# Tuning a nanobody against a Kriegella response regulator

The target is a response regulator receiver domain-containing protein from Kriegella.

Target sequence: MKSVVYIIDDNMVSEFATKMVLQQSSIACDIFSFDNAEIGLENFVDSIKKGKNIPDVILLDLNMPGMDGWDFLAQLKTIAYPKNKIAIYVLSTFTSAKTREKARSHELVAGLFERPLSKINAESILSEKTD

Starting nanobody, numbered sequentially rather than by an antibody scheme: QVQLVESGGGLVQAGGSLRLSCAASGLTISRADMGWFRQAPGKEREFVAAILRGGITVYADSVKGRFTISRDNSKNTQYLQMNSLKPEDTAVYYCAAFEKTSGYGGRFFVYWGQGTQVTVSS

Modelled complex:
Amino acid sequence: MKSVVYIIDDNMVSEFATKMVLQQSSIACDIFSFDNAEIGLENFVDSIKKGKNIPDVILLDLNMPGMDGWDFLAQLKTIAYPKNKIAIYVLSTFTSAKTREKARSHELVAGLFERPLSKINAESILSEKTD
Amino acid sequence: QVQLVESGGGLVQAGGSLRLSCAASGLTISRADMGWFRQAPGKEREFVAAILRGGITVYADSVKGRFTISRDNSKNTQYLQMNSLKPEDTAVYYCAAFEKTSGYGGRFFVYWGQGTQVTVSS
């Protein structure tokens, strides 16, 4: 069964770059992309309720208008879901020491990557589902 | 059903130009991210250029300044103008479309054309 991946990113160019690297990886996945965090959250909740197309991986941009990446994570903390089955990675164009520490210490965040996401990191993210 | 049909490939001398076309049916290109990829013998398929929803263009570093991507929404066709061609541009060129099932988000699909050969002789 293919991994289900969410991309939550309002920037058209960075969203495309992420989709492109995932499509070029040797590991097949089904990609759902959302250009704002509110719609991404709405679809996540719906997938849990229906038990269908639940993401295995969420690739989350930090900087979005309205609900940003940290706001999205705060909302997820209020939702019952199988936390050990869903890996959330944060993507950022600039990774300060503060941002790295915030991501490292966040209970929901599996990792942080600087943009652009590399093919090696994309394949690493997708292969971790086998463990 | 979605079809992407490339045309305009061929043999050209180094320094020459070609224009590739990709006519789409079964999807509306203005609602998709459209692109070109290429694959030389023995190499992995690599990104060349894309024109995104809203008209934003993206180019691989190796083609910037030489290639121009464009589209004509009324003909549902995208184009790749390739100038100052080099032997290393020799490859099969594939049209690609990246389309979501919903405008704001949802599952997306990638559609590929069959490819058109470009050969640049030295």
């Amino acid at each position: 069964m293919k991994s289900v991946v969410y991309i939550i990113d309002d920037n058209m160019v960075s969203e495309f770059a992420t989709k492109m690297v995932l499509q070029q990886s040797s590991i097949a996945c089904d990609i759902f992309s959302f250009d704002n965090a509110e719609i991404g959250l709405e679809n996540f909740v719906d997938s849990i309720k229906k038990g269908k197309n639940i993401p295995d991986v969420i690739l989350l941009d930090l900087n979005m208008p309205g609900m940003d990446g940290w706001d999205f994570l705060a909302q997820l903390k209020t939702i019952a879901y199988p936390k050990n089955k869903i890996a959330i990675y944060v993507l950022s164009t600039f990774t300060s020491a503060k941002t790295r520490e915030k991501a490292r210490s966040h209970e929901l965040v599996a990792g942080l990557f600087e943009r652009p996401l590399s093919k090696i990191n994309a394949e690493s993210i997708l292969s971790e589902k086998t463990d | 059903q979605v079809q992407l049909v490339e045309s305009g490939g061929g043999l050209v001398q180094a320094g020459g130009s070609l224009r590739l076309s990709c006519a789409a049916s079964g999807l509306t290109i203005s609602r998709a991210d459209m692109g070109w990829f290429r694959q030389a013998p023995g190499k992995e398929r690599e990104f060349v250029a894309a024109i995104l929803r809203g008209g934003i263009t993206v180019y691989a570093d190796s083609v910037k300044g030489r290639f121009t991507i464009s589209r004509d929404n009324s003909k549902n066709t995208q184009y790749l103008q390739m100038n100052s061609l080099k032997p290393e541009d020799t490859a099969v060129y594939y049209c690609a479309a990246f389309e979501k099932t919903s405008g704001y988000g949802g599952r997306f699909f990638v559609y590929w054309g069959q490819g058109t050969q470009v050969t640049v002789s030295s």

Every structure and binding change here is a computed prediction, with nothing measured in the lab.

## 1. Phenylalanine 98 to tryptophan

With phenylalanine 98 changed to tryptophan, the predicted association of this binder with the target deteriorates. Phe98 lies in the nanobody's CDR3 loop and rests against Phe16 on a target helix. Tryptophan is also aromatic, but its double ring may need more room than this spot offers. The mutant has no reliable modelled pose, so crowding is only an inference. The starting design remains the running best.

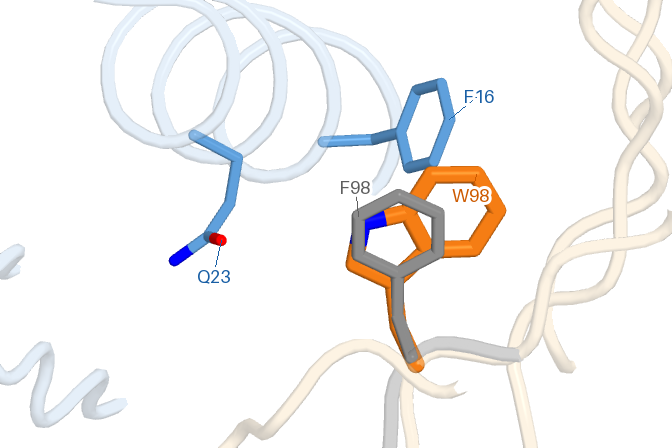
Phenylalanine 98 to tryptophan, overlaid on the earlier pose near target Phe16 and Gln23, with the old side chain gray, the new one orange and target residues blue. Only one of the repeated predictions is pictured each time, with dashes for its possible hydrogen bonds; the text counts only contacts that most of the models share.

## 2. Leucine 52 to methionine, phenylalanine 108 to serine

Binding-wise, the mutant combining leucine 52 to methionine with phenylalanine 108 to serine is predicted to be impaired. Leu52, in CDR2, nestles against the target's Met12, Val13 and Phe16. Phe108, in CDR3, leans on target Lys19 and makes a backbone hydrogen bond with Ile31.

Methionine is greasy but more flexible than leucine, while serine gives up most of phenylalanine's nonpolar surface. Either could loosen the fit, and with the mutant's placement uncertain, neither can be singled out.

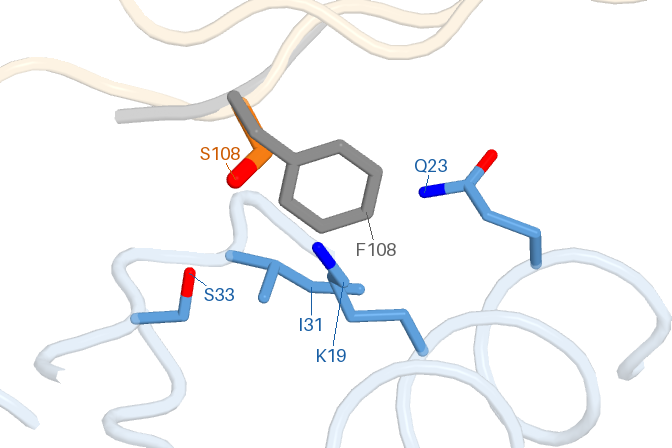
Phenylalanine 108 to serine, overlaid on the earlier pose near target Lys19, Gln23, Ile31 and Ser33.

## 3. Valine 58 to alanine, arginine 107 to glutamate

If valine 58 to alanine and arginine 107 to glutamate are tested together, the mutant is expected to come out behind the running best. Val58, in CDR2, just grazes target Val13. Arg107, in CDR3, forms a salt bridge with target Asp30, lies against Phe32 and hydrogen bonds to Asn53.

Alanine trims a small hydrophobic contact, and glutamate would put a negative charge beside an aspartate. Both are plausible costs, but the prediction offers no dependable complex to check them against.

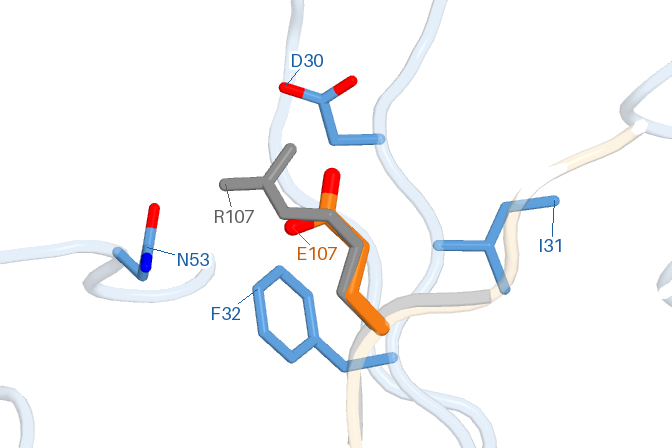
Arginine 107 to glutamate, with target Asp30, Ile31, Phe32 and Asn53.

## 4. Leucine 52 to phenylalanine

With leucine 52 changed to phenylalanine, predicted association weakens, and the binder has no well-defined position. This lone substitution keeps a hydrophobic residue facing the target's Met12, Val13 and Phe16. Greasiness is apparently not enough, and a broad, rigid ring probably fits these helical side chains less well than leucine's compact fork.

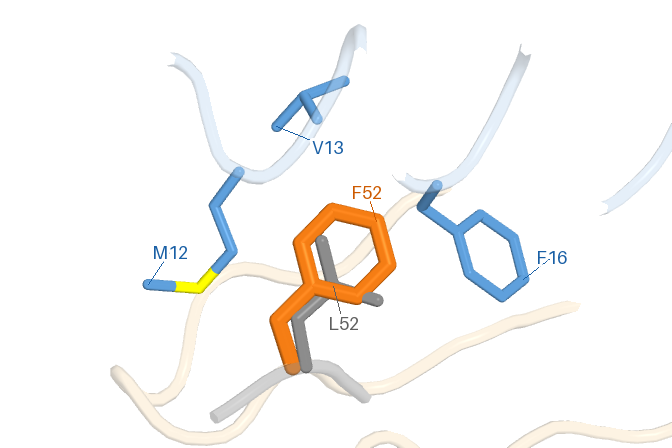
Leucine 52 to phenylalanine, overlaid on the earlier pose near target Met12, Val13 and Phe16.

## 5. Leucine 52 to phenylalanine, valine 58 to aspartate

The mutant pairing leucine 52 to phenylalanine with valine 58 to aspartate is severely impaired in predicted binding. It falls further than phenylalanine 52 did alone, suggesting that the aspartate adds its own penalty. No trustworthy pose emerges, but a charge would be a poor neighbor for target Val13, which cannot replace the water that a carboxylate sheds on burial.

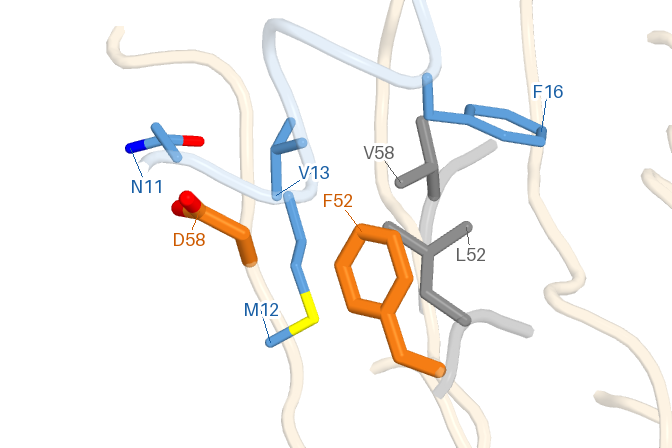
Leucine 52 to phenylalanine and valine 58 to aspartate, with target Asn11, Met12, Val13 and Phe16.

## 6. Glycine 103 to lysine, arginine 107 to threonine

Glycine 103 to lysine plus arginine 107 to threonine is expected to land far behind the running best. Gly103, in CDR3, has no consistent contact with the target, though replacing a glycine can change how a loop bends. Threonine is short and branched, and probably cannot reproduce Arg107's reach across target Asp30, Phe32 and Asn53. The modelled complex is too uncertain to divide the blame.

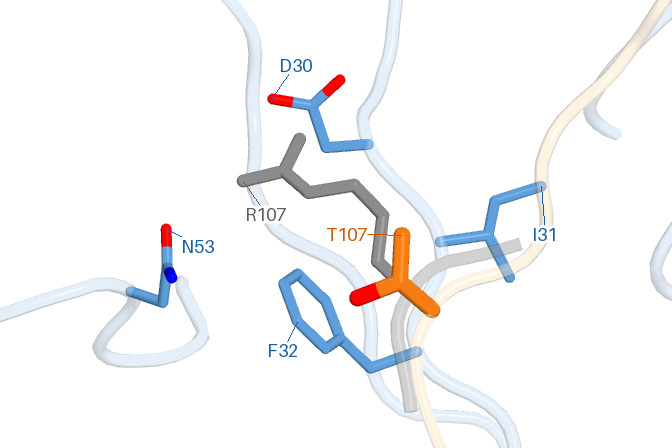
Arginine 107 to threonine, with target Asp30, Ile31, Phe32 and Asn53.

## 7. Glycine 103 to proline, tyrosine 104 to arginine

With glycine 103 changed to proline and tyrosine 104 to arginine, the modelled association improves. Neither original CDR3 residue holds a lasting contact with the target. Now Pro103 brushes Asp35, in a target loop, while Arg104 makes a backbone-to-backbone hydrogen bond with Asp35 and rests against Ile39.

This extends CDR3's hold along the target, where it already pairs with the strand at Ile31 and Ser33. Proline may stiffen the loop in a useful shape, and arginine brings a long, positive side chain to an acidic spot. The credit belongs to the pair, and both carry forward in the new running best.

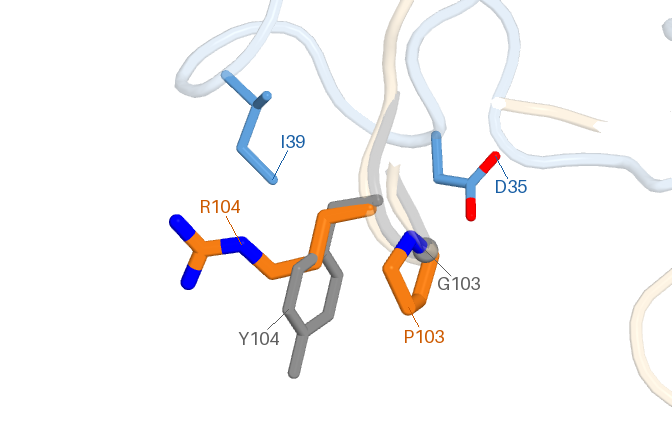
Glycine 103 to proline and tyrosine 104 to arginine, with target Asp35 and Ile39.

## 8. Arginine 107 to glutamate

Predicted binding of the arginine 107 to glutamate mutant is essentially unchanged. Glu107 still lies against target Phe32, but the hydrogen bond to Asn53 disappears, and the salt bridge with Asp30 becomes a meeting of like charges. The binder's Phe108 also slips away from target Glu15 and Ser33.

These contacts do not explain the tolerance. The salt bridge is apparently dispensable in this version of the loop, which cautions against blaming mutant 3 on charge reversal alone. The running best keeps Arg107.

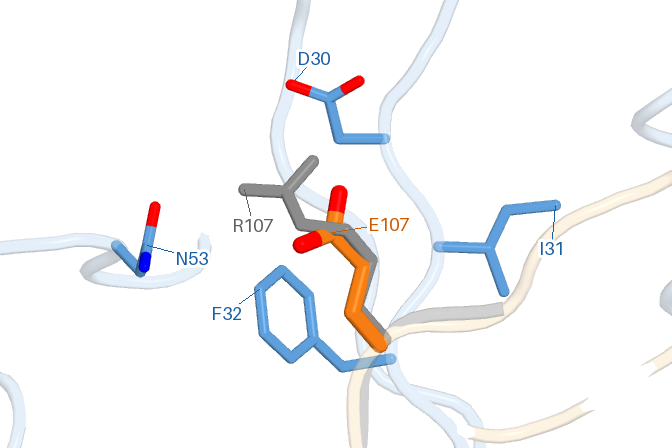
Arginine 107 to glutamate, beside target Asp30, Ile31, Phe32 and Asn53.

## 9. Proline 103 to threonine, arginine 104 to tyrosine

If proline 103 to threonine and arginine 104 to tyrosine are tested together, the prediction is that they trail the running best. Thr103 loses proline's light touch on target Asp35. Tyr104 keeps the backbone hydrogen bond to Asp35 and leans on that residue, but gives up Ile39.

The backbone bond alone therefore does not seem to account for the gain in mutant 7. Proline's rigidity, arginine's charge and reach, or both probably contribute.

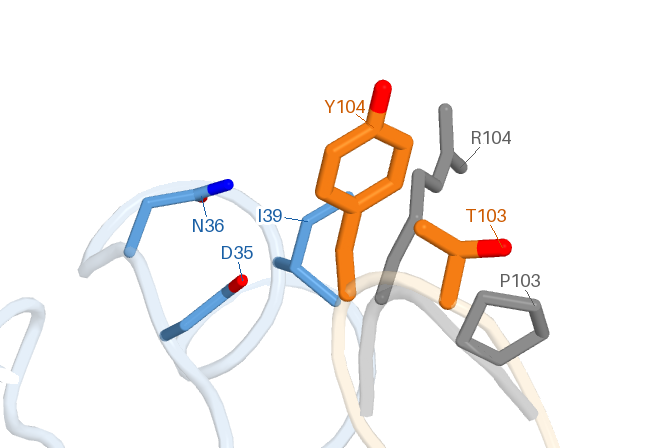
Proline 103 to threonine and arginine 104 to tyrosine, with target Asp35, Asn36 and Ile39.

## 10. Alanine 50 to leucine, phenylalanine 98 to tyrosine

With alanine 50 changed to leucine and phenylalanine 98 to tyrosine, predicted association deteriorates sharply. Ala50, in CDR2, sits against target Phe16, and Phe98 touches both Phe16 and Lys19. Both substitutions add bulk around the same target ring, and tyrosine also brings a hydroxyl that needs a hydrogen bond partner. Overfilling is a reasonable guess, although no clear binding mode is available to show it.

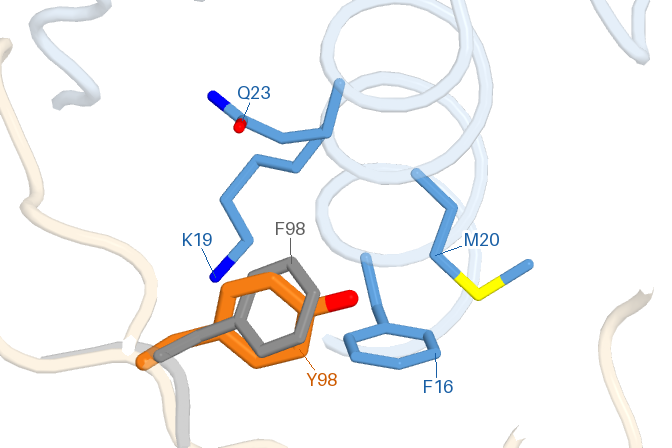
Phenylalanine 98 to tyrosine, overlaid on the earlier pose near target Phe16, Lys19, Met20 and Gln23.

## 11. Phenylalanine 98 to glycine, arginine 107 to tyrosine

Binding-wise, the mutant with phenylalanine 98 to glycine and arginine 107 to tyrosine is predicted to be badly impaired, and its placement is unresolved. Glycine removes the whole side chain that meets target Phe16 and Lys19, probably leaving a gap. Tyrosine puts a stiff ring where flexible arginine runs along target Phe32. Position 107 tolerated glutamate, which casts suspicion on the glycine, but tyrosine may carry its own cost.

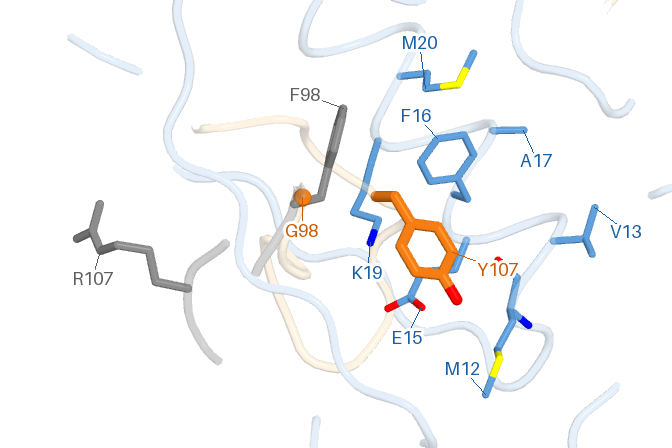
Phenylalanine 98 to glycine and arginine 107 to tyrosine, overlaid on the earlier pose, with target residues including Phe16, Lys19 and Met20.

## 12. Phenylalanine 108 to isoleucine

Phenylalanine 108 to isoleucine is expected to come out far ahead of the running best. Phe108 sits between a target helix and strand, touching Glu15, Lys19, Ile31 and Ser33. Ile108 lets go of Glu15 but keeps the others, along with the backbone hydrogen bond to Ile31.

Elsewhere, the binder's Phe98 now reaches target Met20 and Gln23, and framework Arg45 regains a backbone hydrogen bond to Gln24, while Lys100 loses a salt bridge with Glu15. The smaller side chain may let the nanobody settle more closely onto the helix. Isoleucine also favors the extended backbone that strand pairing needs and, unlike the serine in mutant 2, stays hydrophobic. Ile108 joins Pro103 and Arg104 in the running best.

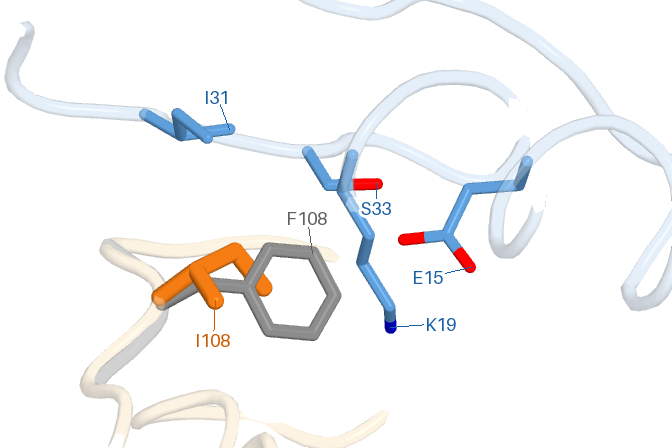
Phenylalanine 108 to isoleucine, with target Glu15, Lys19, Ile31 and Ser33.

## 13. Phenylalanine 98 to tryptophan

With phenylalanine 98 changed to tryptophan in this background, the modelled association deteriorates greatly. Phe98 fits against the target's Phe16, Lys19, Met20 and Gln23. In the mutant the binder shifts, and Trp98 instead meets target Phe113 and hydrogen bonds to Asn121.

The binder's Arg45, Arg53 and Lys100 lose their contacts with Gln24, Met12 and Ser33, respectively. As in mutant 1, the larger ring seems not to fit the original site, and its new contacts do not compensate.

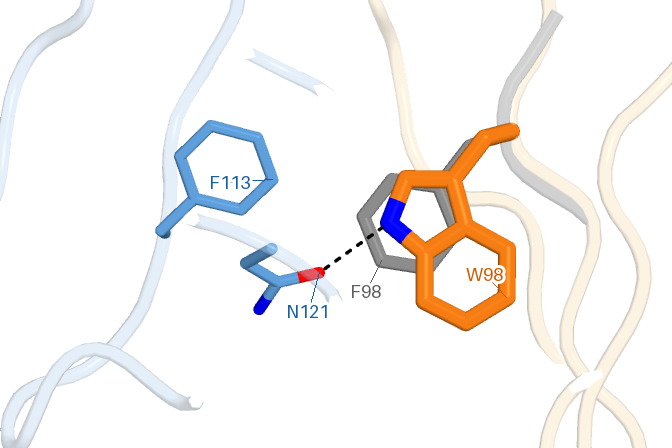
Phenylalanine 98 to tryptophan, with the old binder overlaid on the new pose near target Phe113 and Asn121.

## 14. Glycine 105 to serine

The glycine 105 to serine mutant is about unchanged in predicted binding. Gly105, in CDR3, skims target Ser33 and Phe34. Serine makes fuller contact with Phe34, and the binder's Lys100 recovers its salt bridge with Glu15. There seems to be room for a small side chain here, but the added contacts bring no clear benefit, and Gly105 stays.

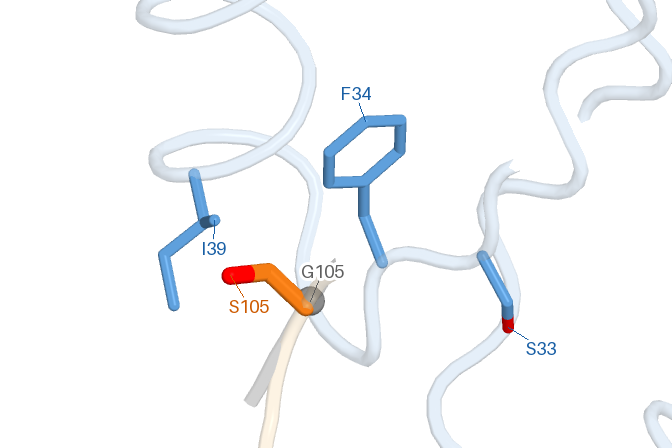
Glycine 105 to serine, with target Ser33, Phe34 and Ile39.

## 15. Valine 58 to tryptophan

If valine 58 to tryptophan is tested, it is predicted to fall far behind the running best. Val58 now rests against target Val13. Trp58 keeps that neighbor and adds Ser14, Thr93 and Pro116, but the nanobody binds in a different orientation. The big ring probably cannot be accommodated in the original arrangement, so one residue gains contacts at the expense of the overall fit.

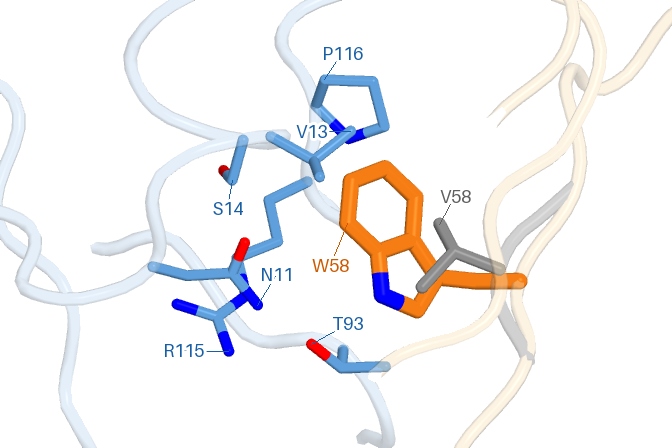
Valine 58 to tryptophan, with the old binder overlaid on the new pose near target Val13, Ser14, Thr93 and Pro116.

## 16. Phenylalanine 98 to tryptophan, serine 102 to glycine

With phenylalanine 98 changed to tryptophan and serine 102 to glycine, predicted association drops steeply, and no convincing complex forms in the model. Ser102, in CDR3, makes no persistent contact with the target. Tryptophan alone is enough for a large loss, presumably by disturbing the fit around target Phe16 and Met20, and any flexibility from glycine fails to rescue it.

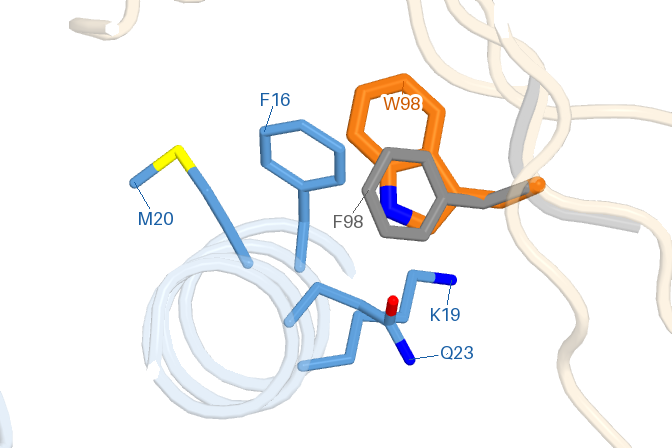
Phenylalanine 98 to tryptophan, overlaid on the earlier pose beside target Phe16, Lys19, Met20 and Gln23.

## 17. Isoleucine 56 to leucine

Binding-wise, the isoleucine 56 to leucine mutant is predicted to hold level. Ile56, in CDR2, only grazes target Met12 and Val13, and leucine keeps a faint contact with Val13. Exchanging similar hydrophobic side chains seems to matter little at the rim of the interface, and the running best keeps Ile56.

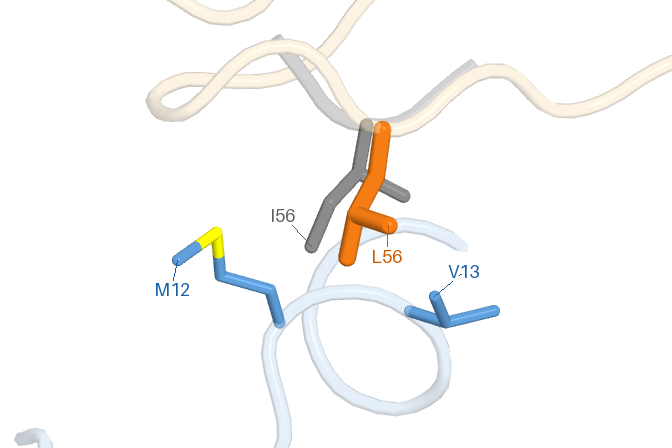
Isoleucine 56 to leucine, with target Met12 and Val13.

## The best design

The best design overall is mutant 12, which carries glycine 103 to proline, tyrosine 104 to arginine and phenylalanine 108 to isoleucine, all in CDR3. It is predicted to bind far better than the starting nanobody, with a confidently modelled interface.

Final sequence: QVQLVESGGGLVQAGGSLRLSCAASGLTISRADMGWFRQAPGKEREFVAAILRGGITVYADSVKGRFTISRDNSKNTQYLQMNSLKPEDTAVYYCAAFEKTSPRGGRIFVYWGQGTQVTVSS

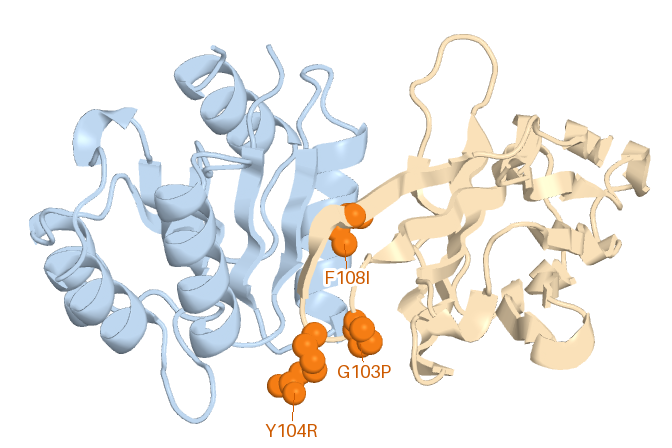
The final complex, with the target pale blue, the binder pale orange and the side chains that differ from the start as orange spheres.

## What this target wants from a binder

The predictions favor a close hydrophobic fit around the target helix bearing Val13, Phe16 and Met20. On the binder, that means phenylalanine at 98, leucine at 52 and valine at 58, supported by a small Ala50 and framework Phe37 and Phe47. Extra bulk is the recurring hazard: avoid tryptophan at 98 or 58 and phenylalanine at 52. Aspartate at 58 and glycine or tyrosine at 98 also look risky, though they appear only in combinations.

They also favor a CDR3 that runs along the target's strand and adjoining loop, with backbone hydrogen bonds from positions 108, 106 and 104 to Ile31, Ser33 and Asp35. The clearest single gain comes from a compact, branched hydrophobe, isoleucine, at 108. Pro103 and Arg104 help as a pair, and in the final model the arginine forms a salt bridge with Asp35 as well as touching Ile39.

Other salt bridges link binder Asp33 to target Lys19, Arg53 to Glu15 and Glu44 to Lys119, but those binder positions were never varied. Glutamate at 107, serine at 105 and leucine at 56 are tolerated without predicted gain. Overall, the predictions reward side chains that fit the existing pose more than those that simply touch more of the target.